# Substitutions in a minibinder against a bacterial iron-molybdenum cofactor biosynthesis domain

The binder covers a surface made almost entirely of loops on its target, a bacterial dinitrogenase iron-molybdenum cofactor biosynthesis domain-containing protein. The patch combines a tryptophan, a short polar stretch, a cysteine-bearing loop with charged residues, and the chain's C-terminus.

Target sequence: MNSKNRSPHIKHASWGRLEIDGKAEPYKDAKLFPGGSRDWNWRETGTSHNPGIQISDVQELLDHGATIVVLSRGMAECLQVPRETLDFLKKRQITAHVLPTKEAVALYNKLSETEPVGGLFHTTC

Starting binder, 65 residues: GEEEEEEFDEEEEEEIVRSFYEILKEDNFAYSVEEFLKRFPNANFSEKMKEIYQKALDLYKKEQQ

This is the structural model for those sequences.
């Protein structure tokens, strides 16, 4: 275990804005994982609202040691999660929670206290 | 009686309008409300959210000329 395996805490979430404890700049879309966070740039993986979150979007969470992932569907639940992505996680024995963004934030913060949780946060539609 | 307010102030509503506008740009298509909900079948639209979406759609159509 190294000193950077904690999942960061989300200080605030509102439409278009995700504020992380210890970071000066907010995100619109974010990947959070044990040890850090960064922008979730949908162009990297070709992600769109439909068909939704790709296997390649969740892989980085797993690479950082997440054994539980929280996948936000957007504030208006427009972001889909394909069956293939959920099946990929299930095969790797990763627990996945798929929730509207505000509920996803709340669950993620709770899990981050005790678990190596990862999350994908989309704070708009 | 007092009507129930949506939770969106003016600044927040403008951001939501921009967010929907970006989906229309992403797909390059002027979805009606019904077409949008067919394309994004699990989207959760309150009546207030439909009004906000319509503003984004109107803006998108205007800019397409």
């Amino acid at each position: 275990m190294n000193s950077k395996n904690r999942s960061p805490h989300i200080k605030h979430a509102s439409w278009g804005r995700l504020e992380i404890d210890g970071k000066a700049e907010p995100y619109k879309d974010a990947k959070l994982f044990p040890g850090g966070s960064r922008d979730w740039n949908w162009r990297e993986t070709g992600t769109s609202h439909n068909p939704g979150i790709q296997i390649s979007d969740v892989q980085e969470l797993l690479d950082h040691g997440a054994t539980i992932v929280v996948l936000s569907r957007g504030m208006a639940e427009c972001l889909q999660v394909p069956r293939e992505t959920l099946d990929f996680l299930k095969k790797r024995q990763i627990t996945a929670h798929v929730l509207p963004t505000k509920e996803a934030v709340a669950l993620y913060n709770k899990l981050s206290e005790t678990e190596p949780v990862g999350g994908l946060f989309h704070t708009t539609c | 009686g007092e009507e129930e307010e949506e939770e969106f102030d003016e600044e927040e509503e403008e951001e939501i309008v921009r967010s929907f506008y970006e989906i229309l740009k992403e797909d390059n298509f002027a979805y009606s409300v019904e077409e949008f909900l067919k394309r994004f079948p699990n989207a959760n639209f309150s009546e207030k959210m439909k009004e906000i979406y319509q503003k984004a759609l109107d803006l998108y159509k205007k800019e397409q000329q």

The binder's first helix runs past target Trp15, the terminal Thr124 and Cys125, and Ser48 and His49. Its second helix and the following loop meet target His49, Asn50 and the segment from Ala76 to Cys78. All structures here are modelled, and effects on binding are predicted from them rather than measured. Each mutant is made from, and compared with, the best design so far, called the template.

## E15I

The E15I mutant is predicted to bind far more strongly than the starting design. Binder Glu15, in the first helix, only grazes target Trp15 and Gly16; isoleucine does the same and also brushes Thr124. Such light contacts hardly explain the size of the gain, though removing a charge beside the tryptophan ring may help. E15I is carried forward.

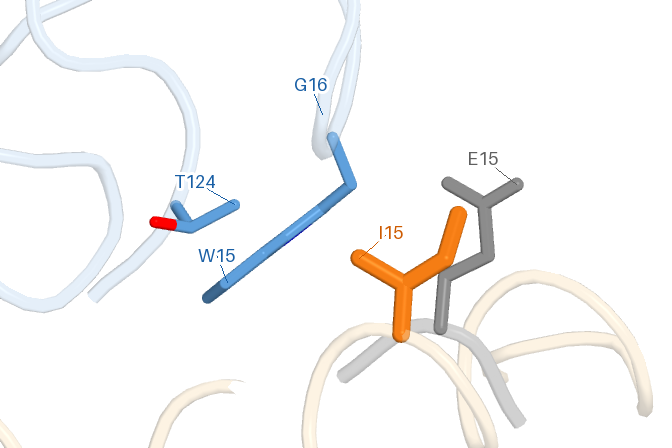
E15I is shown with the old side chain in gray, the new one in orange, and target Trp15, Gly16 and Thr124 in blue. Here and below, any dashes link polar atoms that lie close in one sampled model; some don't hold up in repeat predictions, and the text doesn't count them.

## N44R

Here N44R is examined, and it enhances predicted binding. In the template, the binder's loop residue Asn44 has little contact with target Ala76 and Glu77. Arginine lies against Glu77 and forms a salt bridge with it, while its backbone hydrogen-bonds to that of Ala76. Binder Ser19 also gains hydrogen bonds to target Thr124 and the Cys125 backbone, so the benefit may extend beyond the loop. N44R joins E15I in the template.

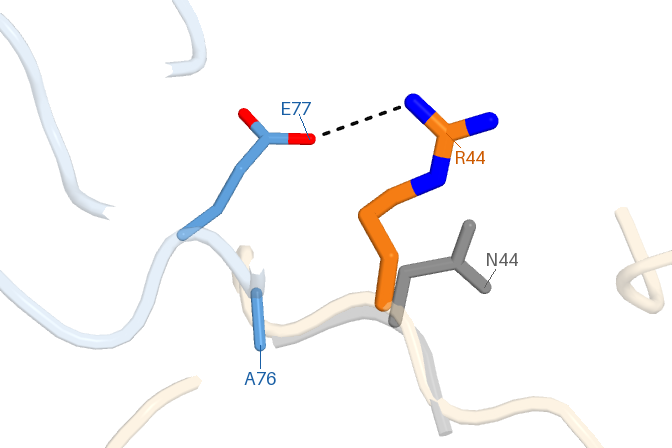
N44R is shown beside target Ala76 and Glu77.

## N42K

With N42K in place, computed binding stays level. Binder Asn42, in the same loop, rests against target Arg73. Lysine keeps that contact but brings a positive charge close to the arginine's own. Surrounding water may soften the repulsion. The template keeps Asn42.

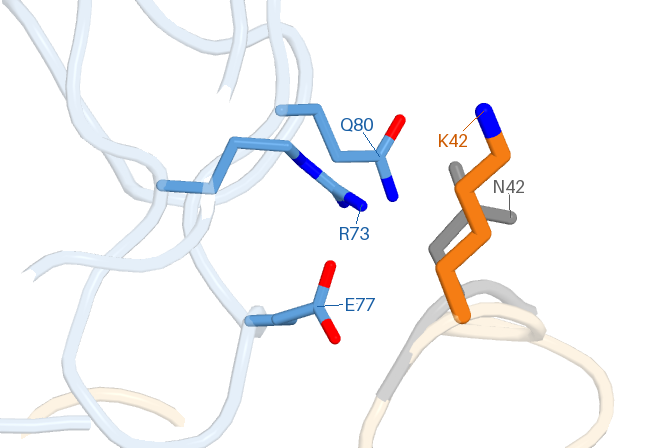
N42K appears with target Arg73, Glu77 and Gln80.

## F36L

Predicted affinity for the F36L mutant goes down sharply. Phe36, in the binder's second helix, sits against target Cys78, whereas leucine finds no lasting contact. Binder Asn42 also leaves target Arg73. Leucine is hydrophobic too, so the loss suggests that the ring's reach or flat face matters.

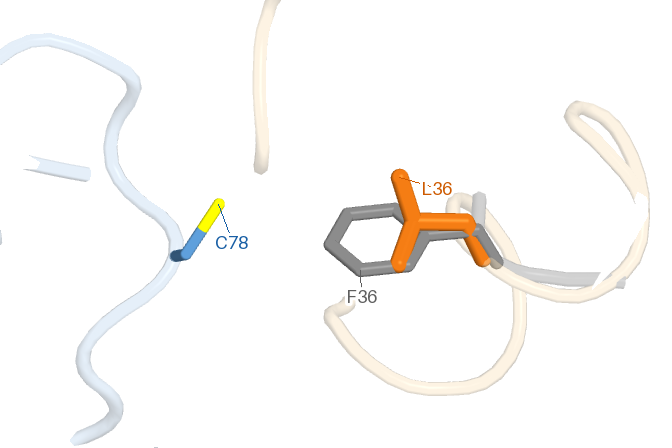
F36L is drawn next to target Cys78.

## F40Y

The F40Y mutant keeps about the same predicted affinity. The binder's loop residue Phe40 lies against target His49 and Asn50, and tyrosine preserves this arrangement while also reaching Cys78. There appears to be room for the hydroxyl but little to gain from it, and Phe40 stays.

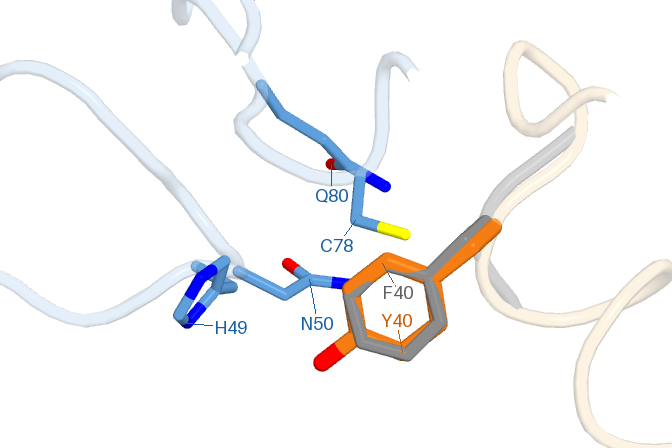
F40Y is shown among target His49, Asn50, Cys78 and Gln80.

## E26F

The E26F mutant is expected to bind less strongly than the template. Glu26, in the binder's first helix, contacts target Ser48 and hydrogen-bonds to the side chain and backbone of His49. Phenylalanine cannot make those bonds and touches only Ser48, a likely reason for the decline. Binder Ser19 also loses its hold on the target's C-terminus, and new packing by binder Ile23 and Ala43 does not compensate.

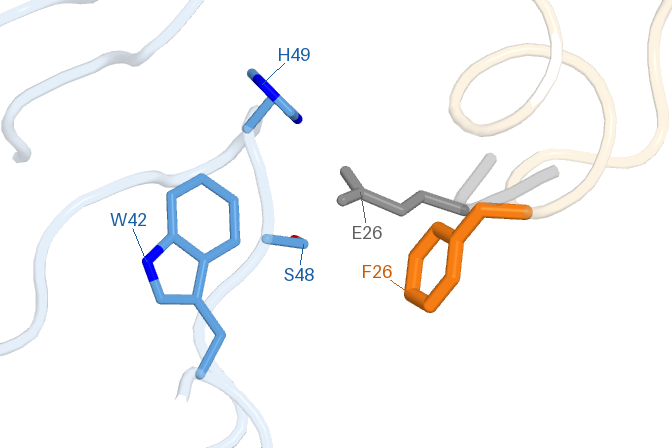
E26F appears with target Trp42, Ser48 and His49.

## S19T

The next substitution is S19T, which greatly diminishes predicted binding. Ser19, in the binder's first helix, fits against target Thr124 and Cys125, hydrogen-bonding to the former and to the backbone of the latter. The mutant cannot be placed reliably on the target, so its contacts are unknown. Threonine retains a hydroxyl, which suggests that its extra methyl group is the difficulty.

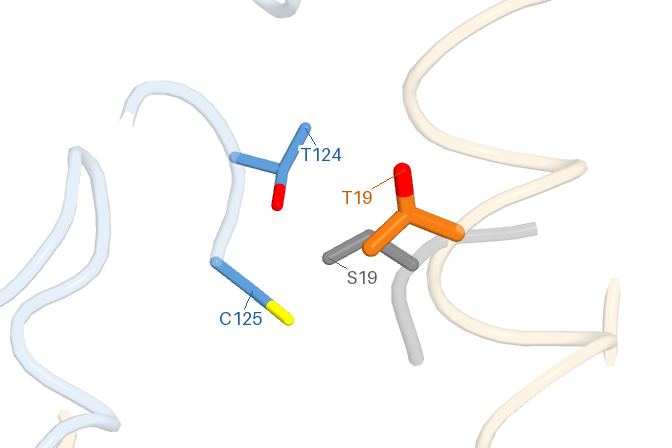
S19T is drawn with target Thr124 and Cys125.

## I16Y

With I16Y in place, modelled binding falls steeply. Isoleucine and tyrosine at this first-helix position both contact target Trp15, but their neighbors rearrange. Binder Phe8 loses Trp15, and binder Ser19 trades its hydrogen bonds to target Thr124 and Cys125 for bonding with Trp15. The bulkier ring may disturb how the helix is seated.

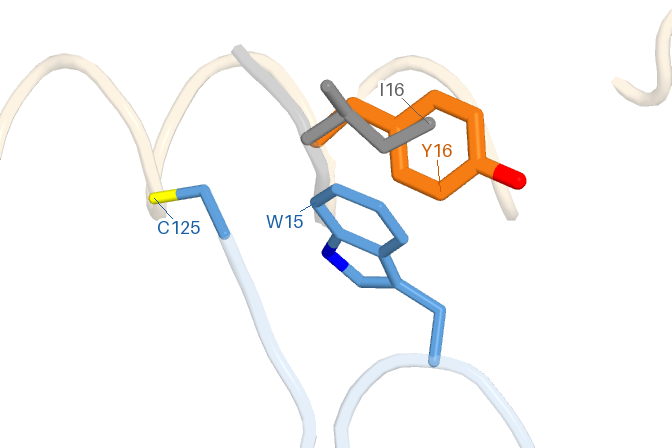
I16Y is shown with target Trp15 and Cys125.

## R39Q

Predicted affinity for the R39Q mutant stays about the same. Arg39, in the binder's second helix, meets target Asn50 through packing and a backbone hydrogen bond. Glutamine gives these up, and its backbone bonds to target Gln80 instead. The exchange seems roughly even, and the template retains Arg39.

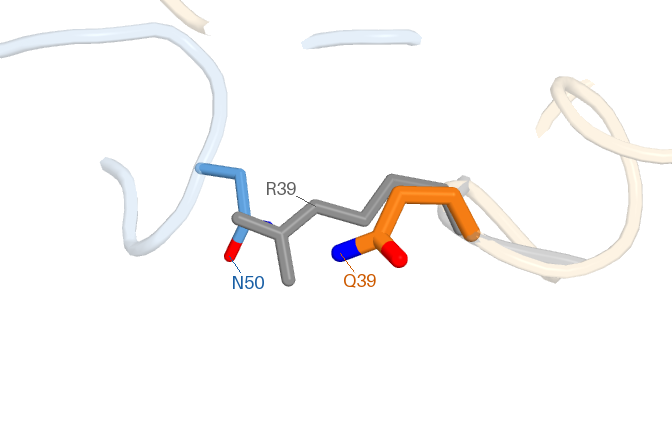
R39Q appears beside target Asn50.

## R44K

The R44K mutant holds its computed affinity. In the binder's loop, lysine preserves the backbone hydrogen bond to target Ala76 and the packing against Glu77, but lacks the salt bridge. This suggests that the earlier gain from arginine does not depend on that bridge, although a nearby positive charge may still help. Arg44 remains in the template.

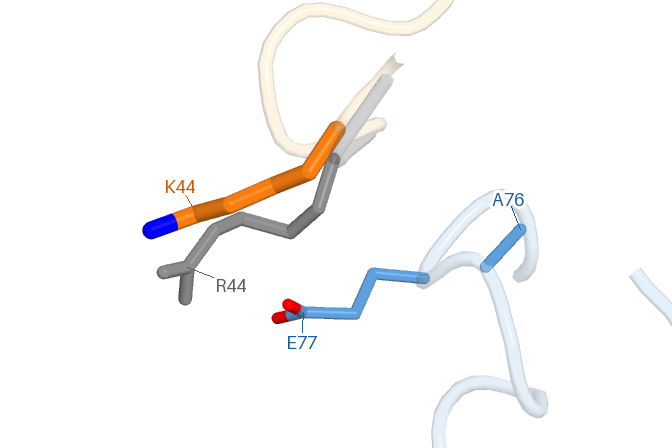
R44K is drawn with target Ala76 and Glu77.

## F20E

The F20E mutant is predicted to bind far less strongly than the template. Phe20, in the binder's first helix, lies against target Cys125, and with glutamate there the complex has no dependable arrangement. Replacing a large nonpolar ring with a carboxylate probably removes packing and puts a charge where it is poorly solvated.

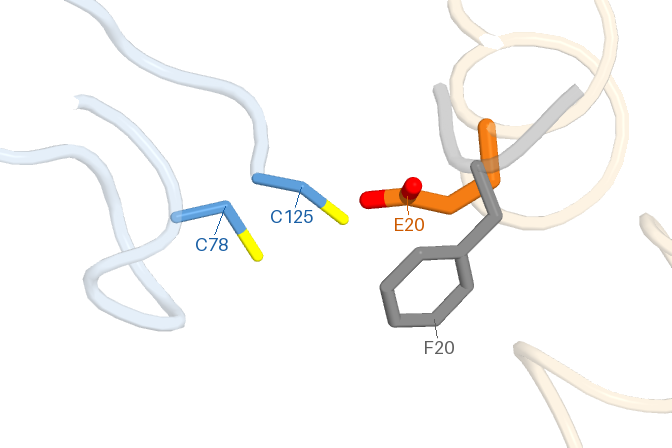
The F20E mutant is laid onto the template's pose, with target Cys78 and Cys125.

## E26D

Here E26D is examined, and predicted binding is diminished. Aspartate keeps the charge of binder Glu26 but is one methylene shorter, and it loses steady contact with target Ser48 and His49. Binder Ser19 again lets go of the target's C-terminus, while binder Arg39 and Pro41 gain hydrogen bonds elsewhere. Together with E26F, this suggests that the position needs both polarity and reach.

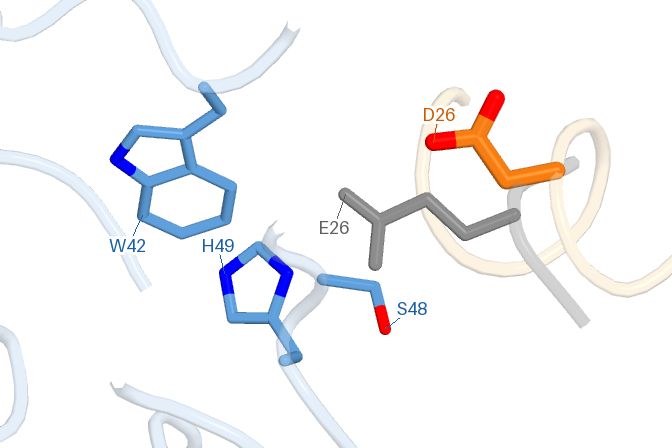
E26D is shown with target Trp42, Ser48 and His49.

## I23R

With I23R in place, computed binding falls a long way. Ile23, in the binder's first helix, nestles against target His49 and Cys78. Arginine contacts His49 and Cys125 instead, and the binder shifts: its Ile15 moves from target Trp15 to Lys28, its Ser19 leaves Cys125, and its Glu12 forms a salt bridge with target Arg17. A long, charged side chain apparently does not fit the space that isoleucine fills.

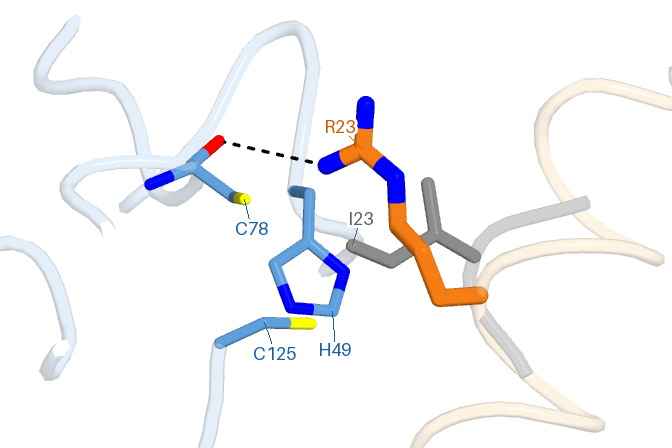
I23R appears among target His49, Cys78 and Cys125.

## N42T

Predicted affinity for the N42T mutant is essentially unchanged. This binder loop position swaps its contact with target Arg73 for hydrogen bonds to Gln80 and the Glu77 backbone, and neighboring Pro41 and Ala43 gain contacts too. Meanwhile binder Ser19 loses its hydrogen bonds, and binder Glu26 its packing against target His49. Gains and losses may cancel, and Asn42 stays.

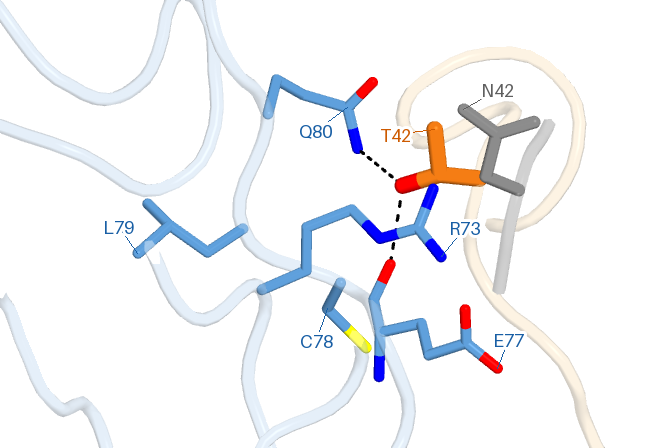
N42T is drawn with target Arg73, Glu77, Cys78, Leu79 and Gln80.

## E12L

The E12L mutant loses predicted affinity. Glu12, in the binder's first helix, only skims target Trp15, and leucine makes fuller contact. However, binder Phe8 loses that same tryptophan, and binder Ser19 its hydrogen bonds to target Thr124 and Cys125. The added nonpolar contact seems to come at the expense of existing interactions.

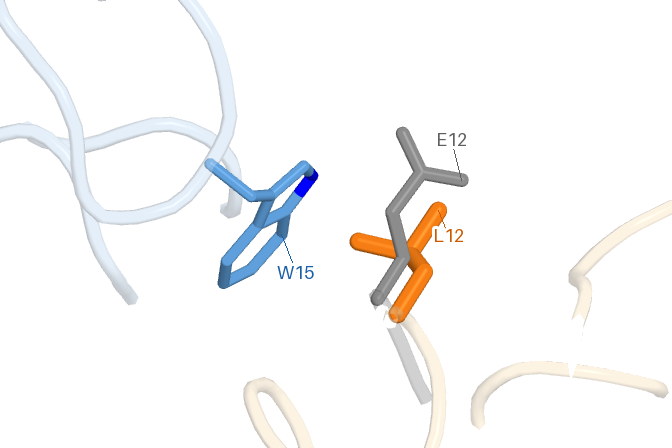
E12L is shown next to target Trp15.

## F20Y

The F20Y mutant is expected to bind more strongly than the template. Tyrosine keeps an aromatic ring on the binder's first helix against target Cys125. Elsewhere, binder Arg44 gains packing with target Ala76, and binder Asn42 leaves target Arg73. No hydrogen bond to the target appears for the new hydroxyl, so the contacts do not clearly explain the gain. F20Y is carried forward with E15I and N44R.

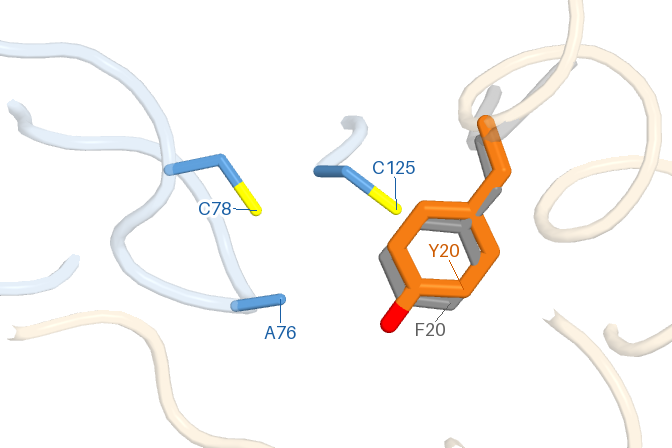
F20Y appears with target Ala76, Cys78 and Cys125.

## F36G

The substitution examined here, F36G, severely weakens predicted binding. Glycine removes the binder ring that meets target Cys78, and the mutant's position on the target becomes uncertain. As with F36L, the missing ring is a likely cause, and glycine may also loosen the second helix.

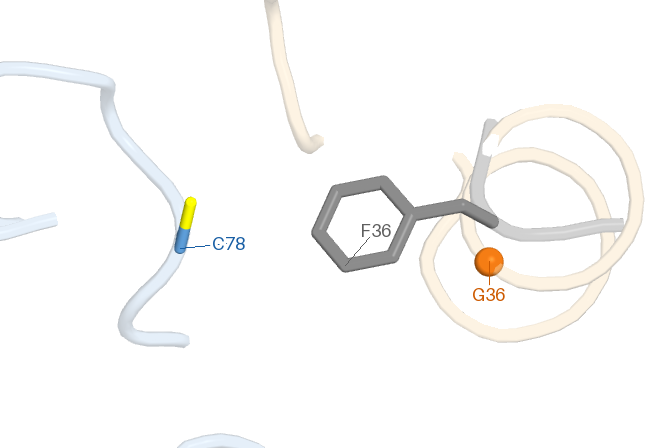
F36G is drawn beside target Cys78.

## A43V

With A43V in place, modelled binding falls. Both alanine and valine at this binder loop position touch target Cys78. Binder Asn42 regains target Arg73, but on the first helix Glu12 and Ile15 lose their packing against target Trp15, and Ser19 its hydrogen bond to Thr124. The extra bulk may tilt the binder away from those contacts.

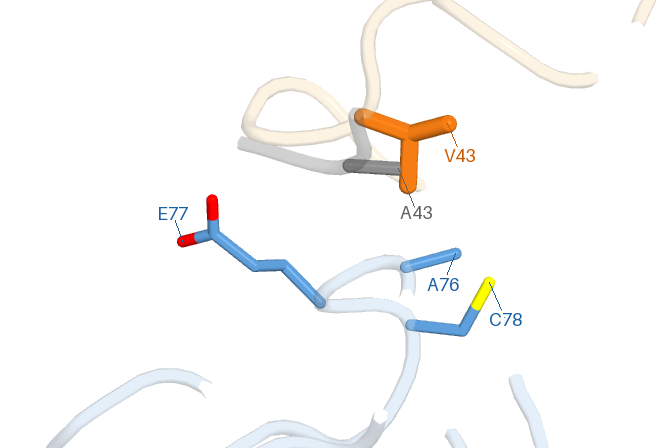
A43V is shown with target Ala76, Glu77 and Cys78.

## E15I+F20Y+N44R

The best design overall is E15I+F20Y+N44R, which is predicted to bind far more strongly than the starting binder and has a confidently modelled interface.

Final sequence: GEEEEEEFDEEEEEIIVRSYYEILKEDNFAYSVEEFLKRFPNARFSEKMKEIYQKALDLYKKEQQ

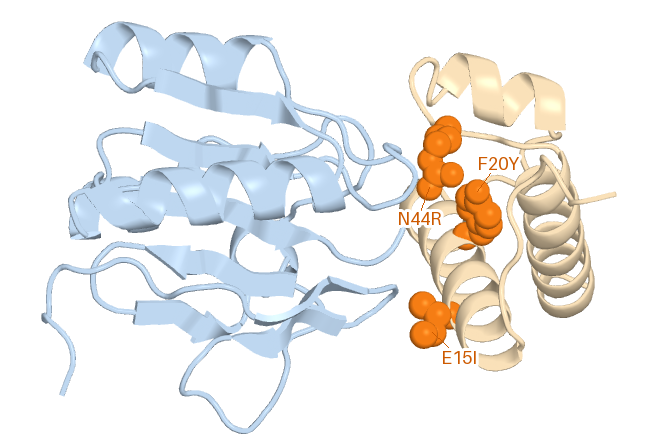
The whole E15I+F20Y+N44R complex is shown with the target in pale blue, the binder in pale orange, and the side chains that differ from the start as orange spheres.

## What this target wants from a binder

The predictions favor a closely fitted first helix. Binder Ile15 and Ile16 gather around target Trp15, joined by binder Phe8, Glu12 and Met49. At the target's C-terminus, they favor a small serine at binder position 19 and an aromatic ring at 20, with tyrosine ahead of phenylalanine. Binder Glu26 supplies the length and polarity to hydrogen-bond with target His49.

Around target Cys78, the preferred binder residues are nonpolar and specific in size: isoleucine at 23, phenylalanine at 36 and alanine at 43. Binder position 44 does best with arginine or lysine lying along target Glu77, its backbone bonded to Ala76. Positions 39, 40 and 42 of the binder tolerate the substitutions tried, although only aromatic residues are compared at 40.

The predictions argue against putting glutamate at binder position 15 or 20, arginine at 23 or leucine at 12. They also disfavor extra bulk at 16, 19 or 43, a shorter or nonpolar residue at 26, and loss of the ring at 36. Even conservative substitutions can be costly on this surface, and one that keeps its own contact can still disturb others across the interface.